# Side-chain variants of a minibinder against an Oscillospiraceae eL8/eL30/eS12/Gadd45 domain protein

An arginine, pairing a long aliphatic stem with a charged tip, stood out on one helix of the site examined here. The target was a ribosomal protein eL8/eL30/eS12/Gadd45 domain-containing protein from Oscillospiraceae, possibly represented by a single domain, and the binder was a helical design of 90 residues. All structures and outcomes were computational predictions, and none was tested experimentally.

Target sequence: MNNDRLLNFLGICKRAGMLLSGAETVTKAVNEGKAQLVLYAADVSENSLKGVLKAADANHVTAKRITHSKEELSFALGKHCGIVCTTDPGFAKKMIELTN

Starting binder sequence: PSIEEIKAVIEDAKKLRKKFRRGEISRAEARRQLRAIVEKHRKTLEEAGLWKEAMELVGKKIGDDKLMDLVIYGVIKILEKKIREIKAAQ

Predicted starting complex, target first:
Amino acid sequence: MNNDRLLNFLGICKRAGMLLSGAETVTKAVNEGKAQLVLYAADVSENSLKGVLKAADANHVTAKRITHSKEELSFALGKHCGIVCTTDPGFAKKMIELTN
Amino acid sequence: PSIEEIKAVIEDAKKLRKKFRRGEISRAEARRQLRAIVEKHRKTLEEAGLWKEAMELVGKKIGDDKLMDLVIYGVIKILEKKIREIKAAQ
Repeated sequence: MNNDRLLNFLGICKRAGMLLSGAETVTKAVNEGKAQLVLYAADVSENSLKGVLKAADANHVTAKRITHSKEELSFALGKHCGIVCTTDPGFAKKMIELTN
Repeated sequence: PSIEEIKAVIEDAKKLRKKFRRGEISRAEARRQLRAIVEKHRKTLEEAGLWKEAMELVGKKIGDDKLMDLVIYGVIKILEKKIREIKAAQ
């Protein structure tokens, strides 16, 4: 496990069952009012992002681009993904702190 | 496992987190004490199906104090999620 604060915290969030991944899953969570924060990798295509970002904007959910690549994010989470969200406000607050 | 048994683990972890956040113990000592808490409650964690996850969290190398705090927080959140699952099944 690398020492990157954000990637390590995302792994913790996933193990706690508070991280959802994938464009379709995240979009659904945003539209259902469950998503507290959306994060997406630096190199996710605009096509992949379009629906998620539209949903996040419509629902007033913060969506932040992180500096990490899709590859780095996928490695940290043990699955192929470029877009994630947390459903827990406490995790969301910490993720925001770690993205600045 | 009972909700009371899981709460006992949470209380131990919360007390540890307070000591660490107050600067009363080092990062290395916090990691050691967190592992001791997980091992103390092994039976509860095994019955909850959380033993492997808890050991993976406490086994991570933690290079700074903010990450150590987040690991302790993660242990607490896994346990709180388990309590919610037990309550939903009742």

The starting design could not be placed reliably on the target. Each step applied one mutation to the incumbent, the best design up to that point, and was judged against it.

## Step 1: K66E

Against the target, K66E made for an essentially unchanged binder in the prediction. Lys66, on binder helix 4, had no assignable contacts, whereas Glu66 formed salt bridges with target Arg5 and Lys94, although it lay near the like-charged Glu97. These pairings brought no clear advantage, and the starting design remained the incumbent.

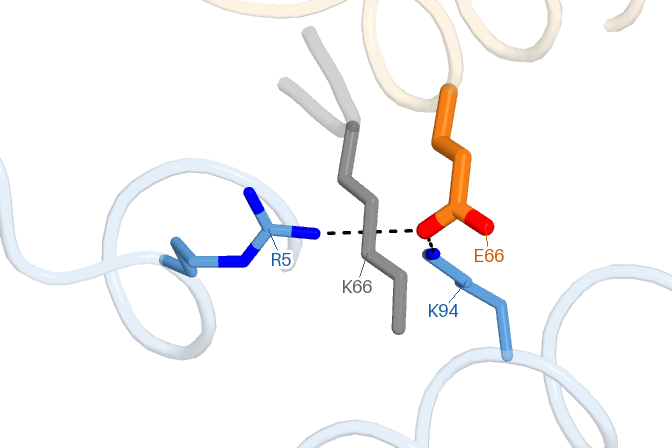
K66E beside target Arg5 and Lys94, with the old side chain in gray, the new one in orange and target residues in blue. These views use one predicted model apiece and draw its polar contacts as dashes; some don't hold up in repeat predictions, and the text doesn't count them.

## Step 2: K77V

Given K77V, binding was expected to diminish. The mutation put a short, branched side chain in place of a long, charged one on helix 4. Neither design had a dependable position on the target, so contacts could not explain the decline. Lys77 was retained.

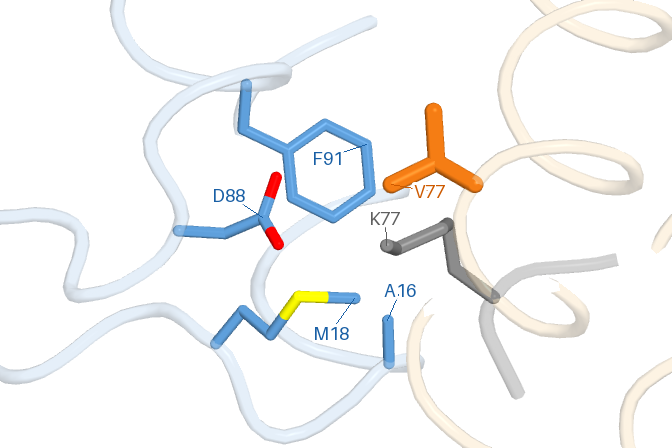
K77V with target Ala16, Met18, Asp88 and Phe91.

## Step 3: E56D

Predicted engagement of the target by the E56D variant persisted about unchanged. This helix 3 mutation preserved the negative charge while shortening the side chain by a methylene group. The binding mode stayed unresolved, and the mutation was not kept.

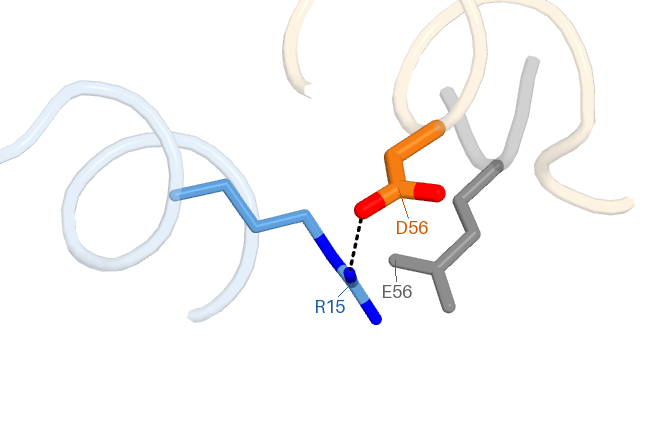
E56D with target Arg15.

## Step 4: L70M

As for L70M, the binder ended up binding better in the model. Where the Leu70 design had no settled placement, Met70 on helix 4 lay against target Phe9, Lys94 and Leu98. Flexible, unbranched methionine may have adapted better than leucine to this largely nonpolar surface. The variant became the incumbent.

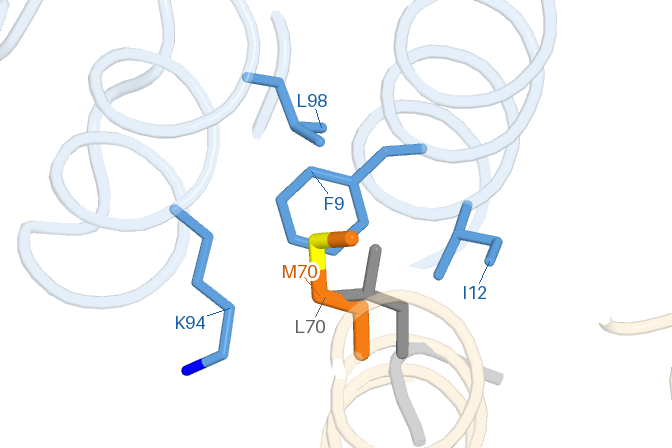
L70M among target Phe9, Ile12, Lys94 and Leu98.

## Step 5: Y73R

Y73R made for a far worse predicted binder against the target. Tyr73 on helix 4 had hydrogen-bonded to target Asp88 and rested on Gly90 and Phe91; with arginine, the complex lost its defined arrangement. Although arginine can pair with aspartate, it apparently could not stand in for the phenolic ring. Tyr73 was retained.

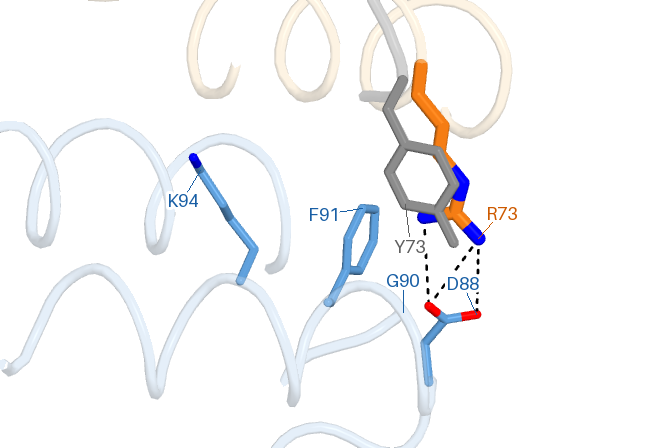
Y73R with target Asp88, Gly90, Phe91 and Lys94.

## Step 6: K81R

Given K81R, the model expected largely unaltered binding. Lys81 on helix 4 had hydrogen-bonded to the backbone of target Arg15 and contacted Ala16 and Gly17. Arg81 bonded to the backbone of both Arg15 and Ala16 but gave up the Gly17 contact. Either long cation seemed to suit the end of this target helix, and the incumbent stood.

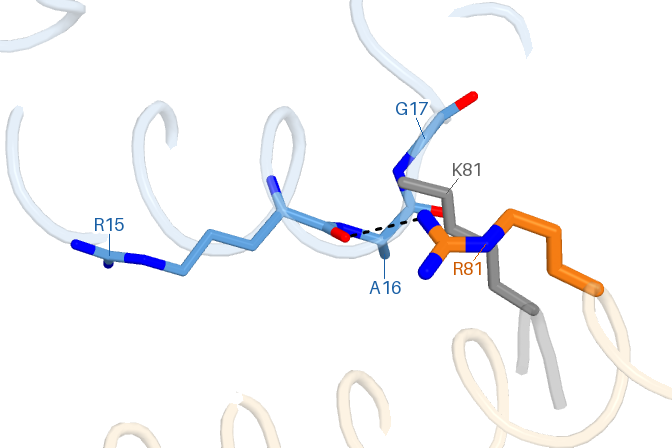
K81R beside target Arg15, Ala16 and Gly17.

## Step 7: K77V

Modelled engagement by the K77V variant, now in the Met70 background, waned sharply. Binder Lys77 had lain against target Met18 and Phe91, and with valine no reliable complex was obtained. Valine probably lacked the reach of the lysine stem, and its branching is also less favorable in a helix. The mutation was discarded.

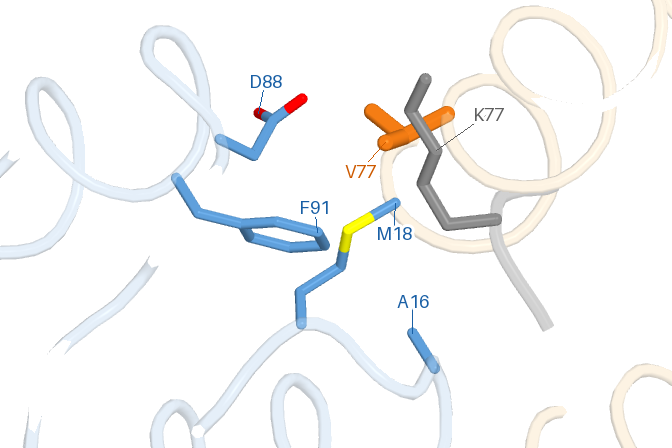
K77V near target Ala16, Met18, Asp88 and Phe91.

## Step 8: K66E

As for K66E in the Met70 background, the binder ended up with better predicted binding. Lys66 had contacted target Glu97, whereas Glu66 formed salt bridges with Arg5 and Lys94 and leaned on Phe9. Binder Leu67 also gained target Asn8 and Phe9, and Met70 exchanged target Leu98 for Phe91. Binder Arg17 no longer lay near the like-charged target Lys94, and binder Glu53 lost its contact with target Arg15.

The same mutation had been neutral in step 1, which suggested that charge complementarity paid off only once Met70 helped seat the helix. Glu66 was carried forward.

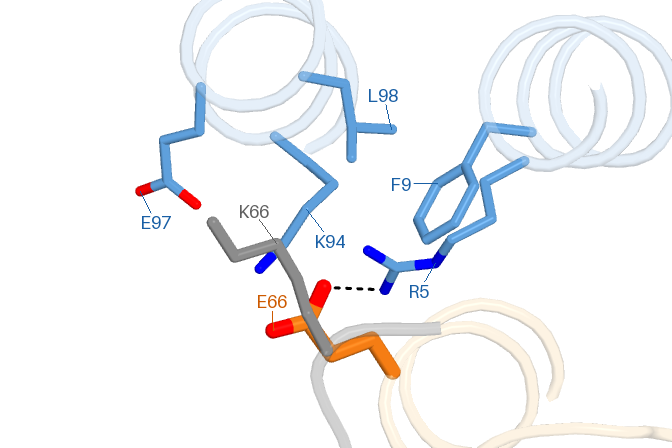
K66E among target Arg5, Phe9, Lys94, Glu97 and Leu98.

## Step 9: E56Q

Against the target, E56Q made for a binder of much the same computed quality. Glutamate and glutamine at this helix 3 position both merely grazed target Arg15. So marginal a contact probably left the charge with little influence, and Glu56 stayed.

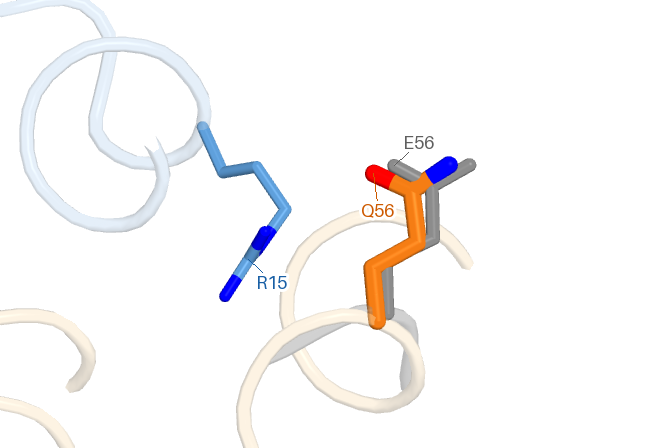
E56Q with target Arg15.

## Step 10: E53S

Given E53S, binding was expected to improve. Glu53 on helix 3 had no persistent contact in the incumbent, and Ser53 only brushed target Arg15, but binder Lys60 now settled against that arginine. The benefit may therefore have been indirect, with a small side chain letting this flank adjust. The variant became the incumbent.

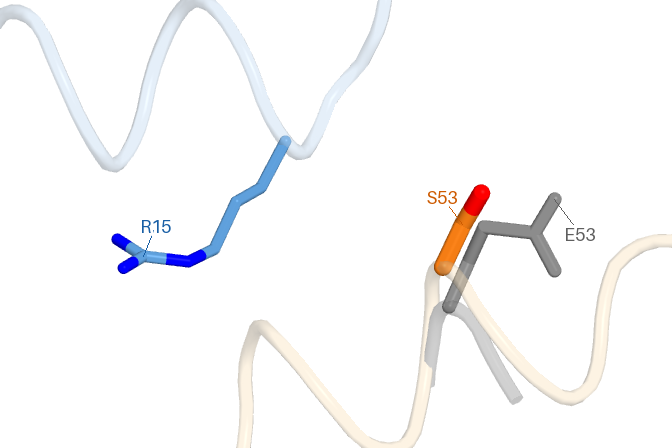
E53S with target Arg15.

## Step 11: K60M

Predicted engagement of the target by the K60M variant intensified. Lys60, in the loop between binder helices 3 and 4, had touched target Arg15 at the cost of bringing positive charges together. Met60 kept that contact and extended it to Gly11 and Ile12. A neutral chain of similar length plausibly relieved the repulsion while adding nonpolar packing, and it was adopted.

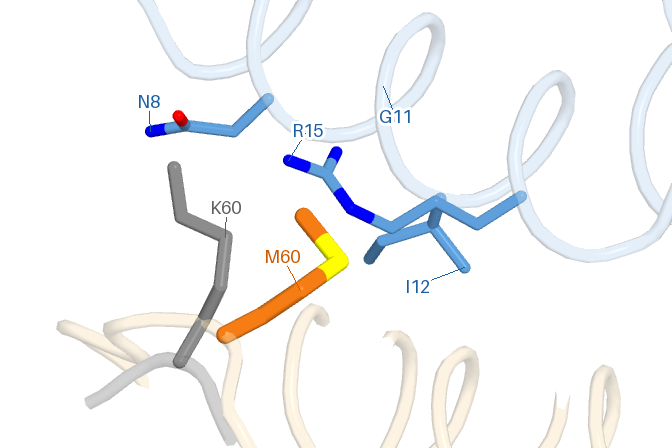
K60M beside target Asn8, Gly11, Ile12 and Arg15.

## Step 12: M60N

As for M60N, the binder ended up binding worse in the model. Asn60 touched target Arg15 and hydrogen-bonded to it, but lacked methionine's contacts with Gly11 and Ile12. Binder Glu56 also lost its packing against Arg15. Nonpolar coverage appeared to be worth more here than a hydrogen bond, and Met60 was retained.

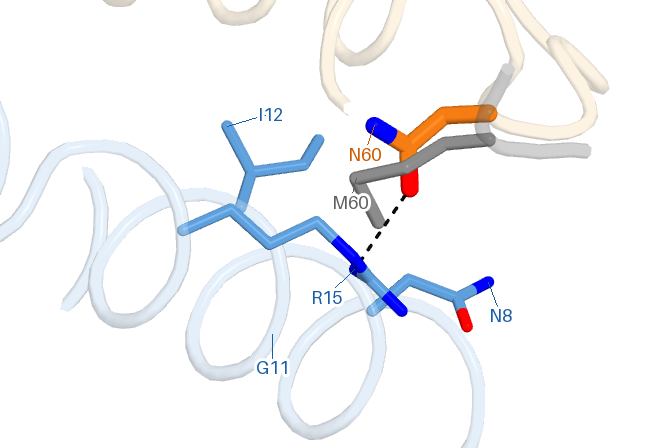
M60N beside target Asn8, Gly11, Ile12 and Arg15.

## Step 13: Y73S

Against the target, Y73S was predicted to make for a far worse binder. Tyr73 had covered target Asp88, Gly90 and Phe91, with hydrogen bonds to Asp88 and the Gly90 backbone. Serine, presumably too short to span the gap, made no lasting contact. A new contact between binder Lys77 and target Phe91 did not compensate, and the mutation was rejected.

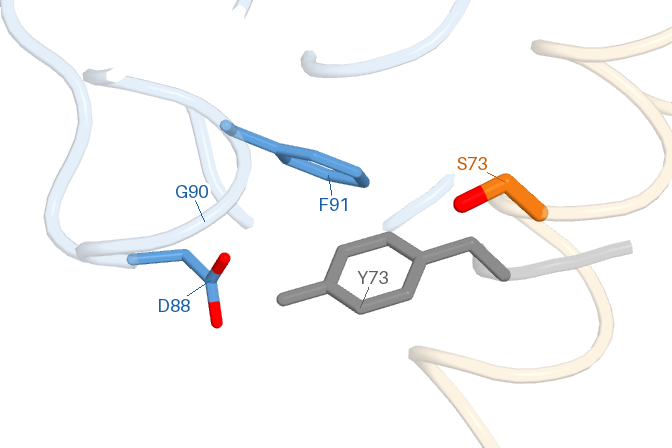
Y73S with target Asp88, Gly90 and Phe91.

## Step 14: V71W

Given V71W, the model expected greatly diminished binding. Val71 on helix 4 had sat against target Ile12, which the much larger tryptophan scarcely met. Binder Glu56, Leu57 and Met60 also lost their contacts with target Arg15, Ile12 and Gly11, respectively. The indole probably did not fit and displaced the neighboring helix and loop. Val71 stayed.

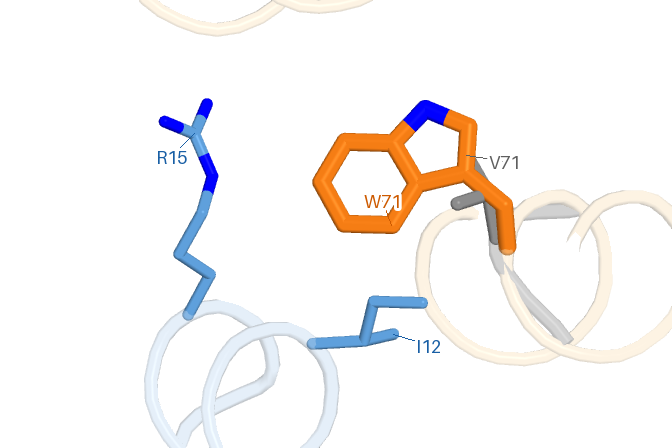
V71W with target Ile12 and Arg15.

## Step 15: S53W

Computed engagement by the S53W variant waned steeply. The light touch of Ser53 on target Arg15 gave way to no stable contact, while binder Glu56 parted from Arg15 and Met60 from target Gly11. Together with step 10, this suggested that a small residue here let its neighbors pack. Ser53 was retained.

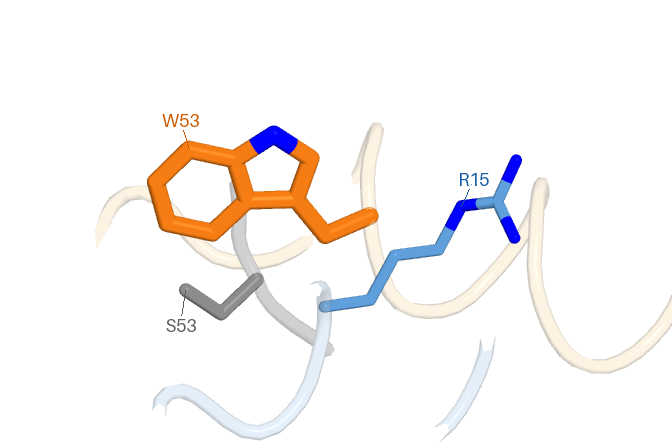
S53W with target Arg15.

## Step 16: Y73A

As for Y73A, the binder ended up with worse predicted binding. Alanine kept none of the tyrosine's contacts with target Asp88, Gly90 and Phe91, and binder Met70 lost Phe91. Meanwhile, binder Lys77 came to lie against Asp88 and Phe91, and Ser53 hydrogen-bonded to the backbone of target Arg15. These gains, or alanine's preference for helices, may have made the decline milder than with serine or arginine. The incumbent stood.

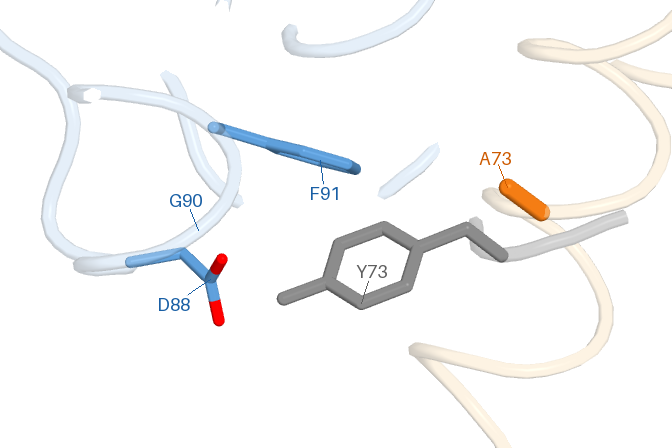
Y73A with target Asp88, Gly90 and Phe91.

## Step 17: L67G

L67G made for a roughly unchanged binder in the prediction. Leu67 on helix 4 had contacted target Asn8, Phe9 and Ile12, whereas glycine only skimmed Phe9 and Ile12. Binder Glu56 lost target Arg15, but binder Ile62 gained Ile12 and perhaps offset the missing side chain. The mutation was not carried forward.

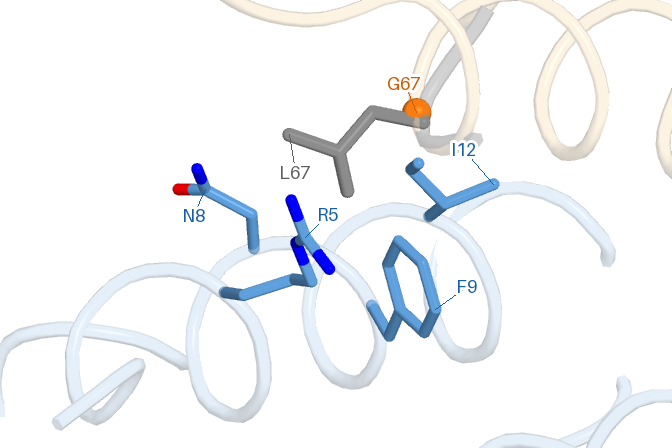
L67G among target Arg5, Asn8, Phe9 and Ile12.

## Step 18: I78M

Given I78M, the model expected improved binding. Both side chains at this helix 4 position rested on target Ala16, and the gains lay nearby: binder Lys77 packed against target Asp88, and Lys81 hydrogen-bonded to the backbone of target Gly17. Removing isoleucine's branch may have let this end of the helix sit more snugly. The variant became the incumbent.

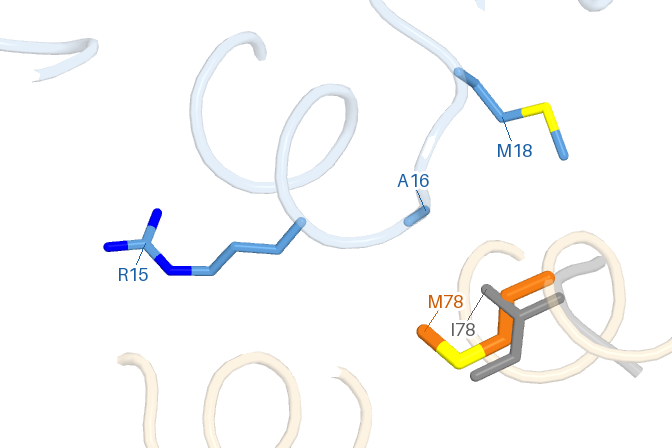
I78M beside target Arg15, Ala16 and Met18.

## Step 19: G74A

Predicted engagement of the target by the G74A variant waned. Gly74 on helix 4 had made only faint contact with target Ala16 and Phe91. Ala74 pressed on Phe91, and binder Glu66 gained packing against target Arg5, but binder Lys77 lost both its salt bridge and its packing with target Asp88. The added methyl group may have acted as a wedge, and Gly74 was retained.

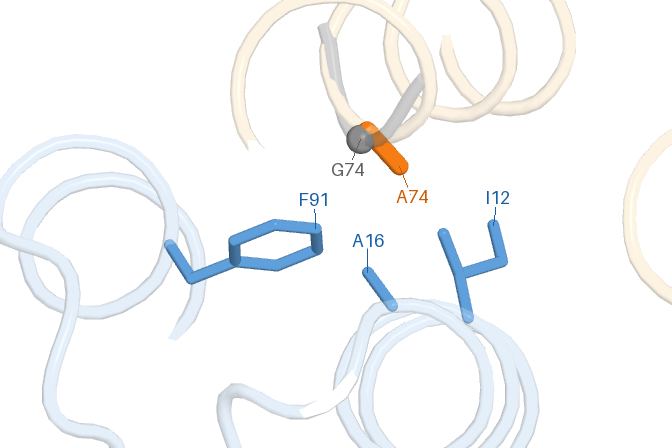
G74A with target Ile12, Ala16 and Phe91.

## The resulting design and the preferences of the site

The best design overall was the incumbent from step 18, carrying E53S+K60M+K66E+L70M+I78M. It was predicted to bind far better than the start, with a confidently modelled interface.

Final binder sequence: PSIEEIKAVIEDAKKLRKKFRRGEISRAEARRQLRAIVEKHRKTLEEAGLWKSAMELVGMKIGDDELMDMVIYGVIKMLEKKIREIKAAQ

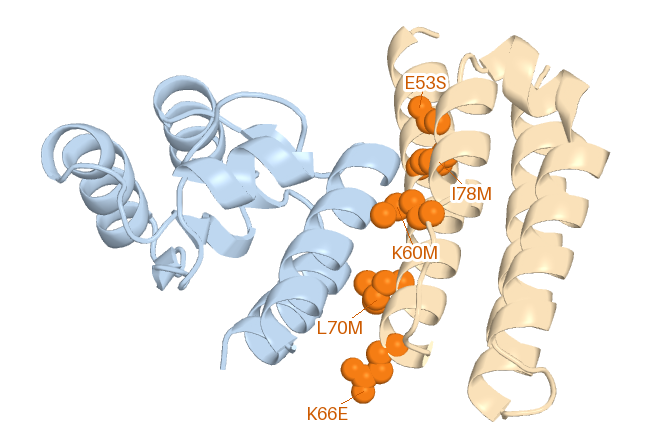
The whole final complex, with the target in pale blue, the binder in pale orange and side chains that differ from the start as orange spheres.

The predictions favored a nonpolar center built mainly on binder helix 4. Methionine was preferred to leucine at position 70, against target Phe9, Phe91 and Lys94, and to isoleucine at 78, against Ala16. Binder Leu57, Ile62 and a compact Val71 gathered around target Ile12. At loop position 60, a long neutral side chain lying across target Gly11, Ile12 and Arg15 fared better than a cation or a short amide.

Around that center, the predictions favored specific polar partners. Tyrosine at binder position 73, with a ring for target Gly90 and Phe91 and a hydroxyl for Asp88, outperformed every replacement tried. Binder Lys77 also paired with Asp88, and either lysine or arginine at 81 reached the target backbone. At the other end, binder Asp64 met target Arg5, and glutamate at 66 bridged Arg5 and Lys94, a benefit seen once Met70 was present.

The changes tried at binder positions 56 and 67 mattered little. Those the predictions advised against were replacing Tyr73, shortening Lys77 to valine, placing a positive charge at 60 beside target Arg15, and adding bulk at positions 53, 71 or 74, where small side chains appeared to let the rest of the interface close.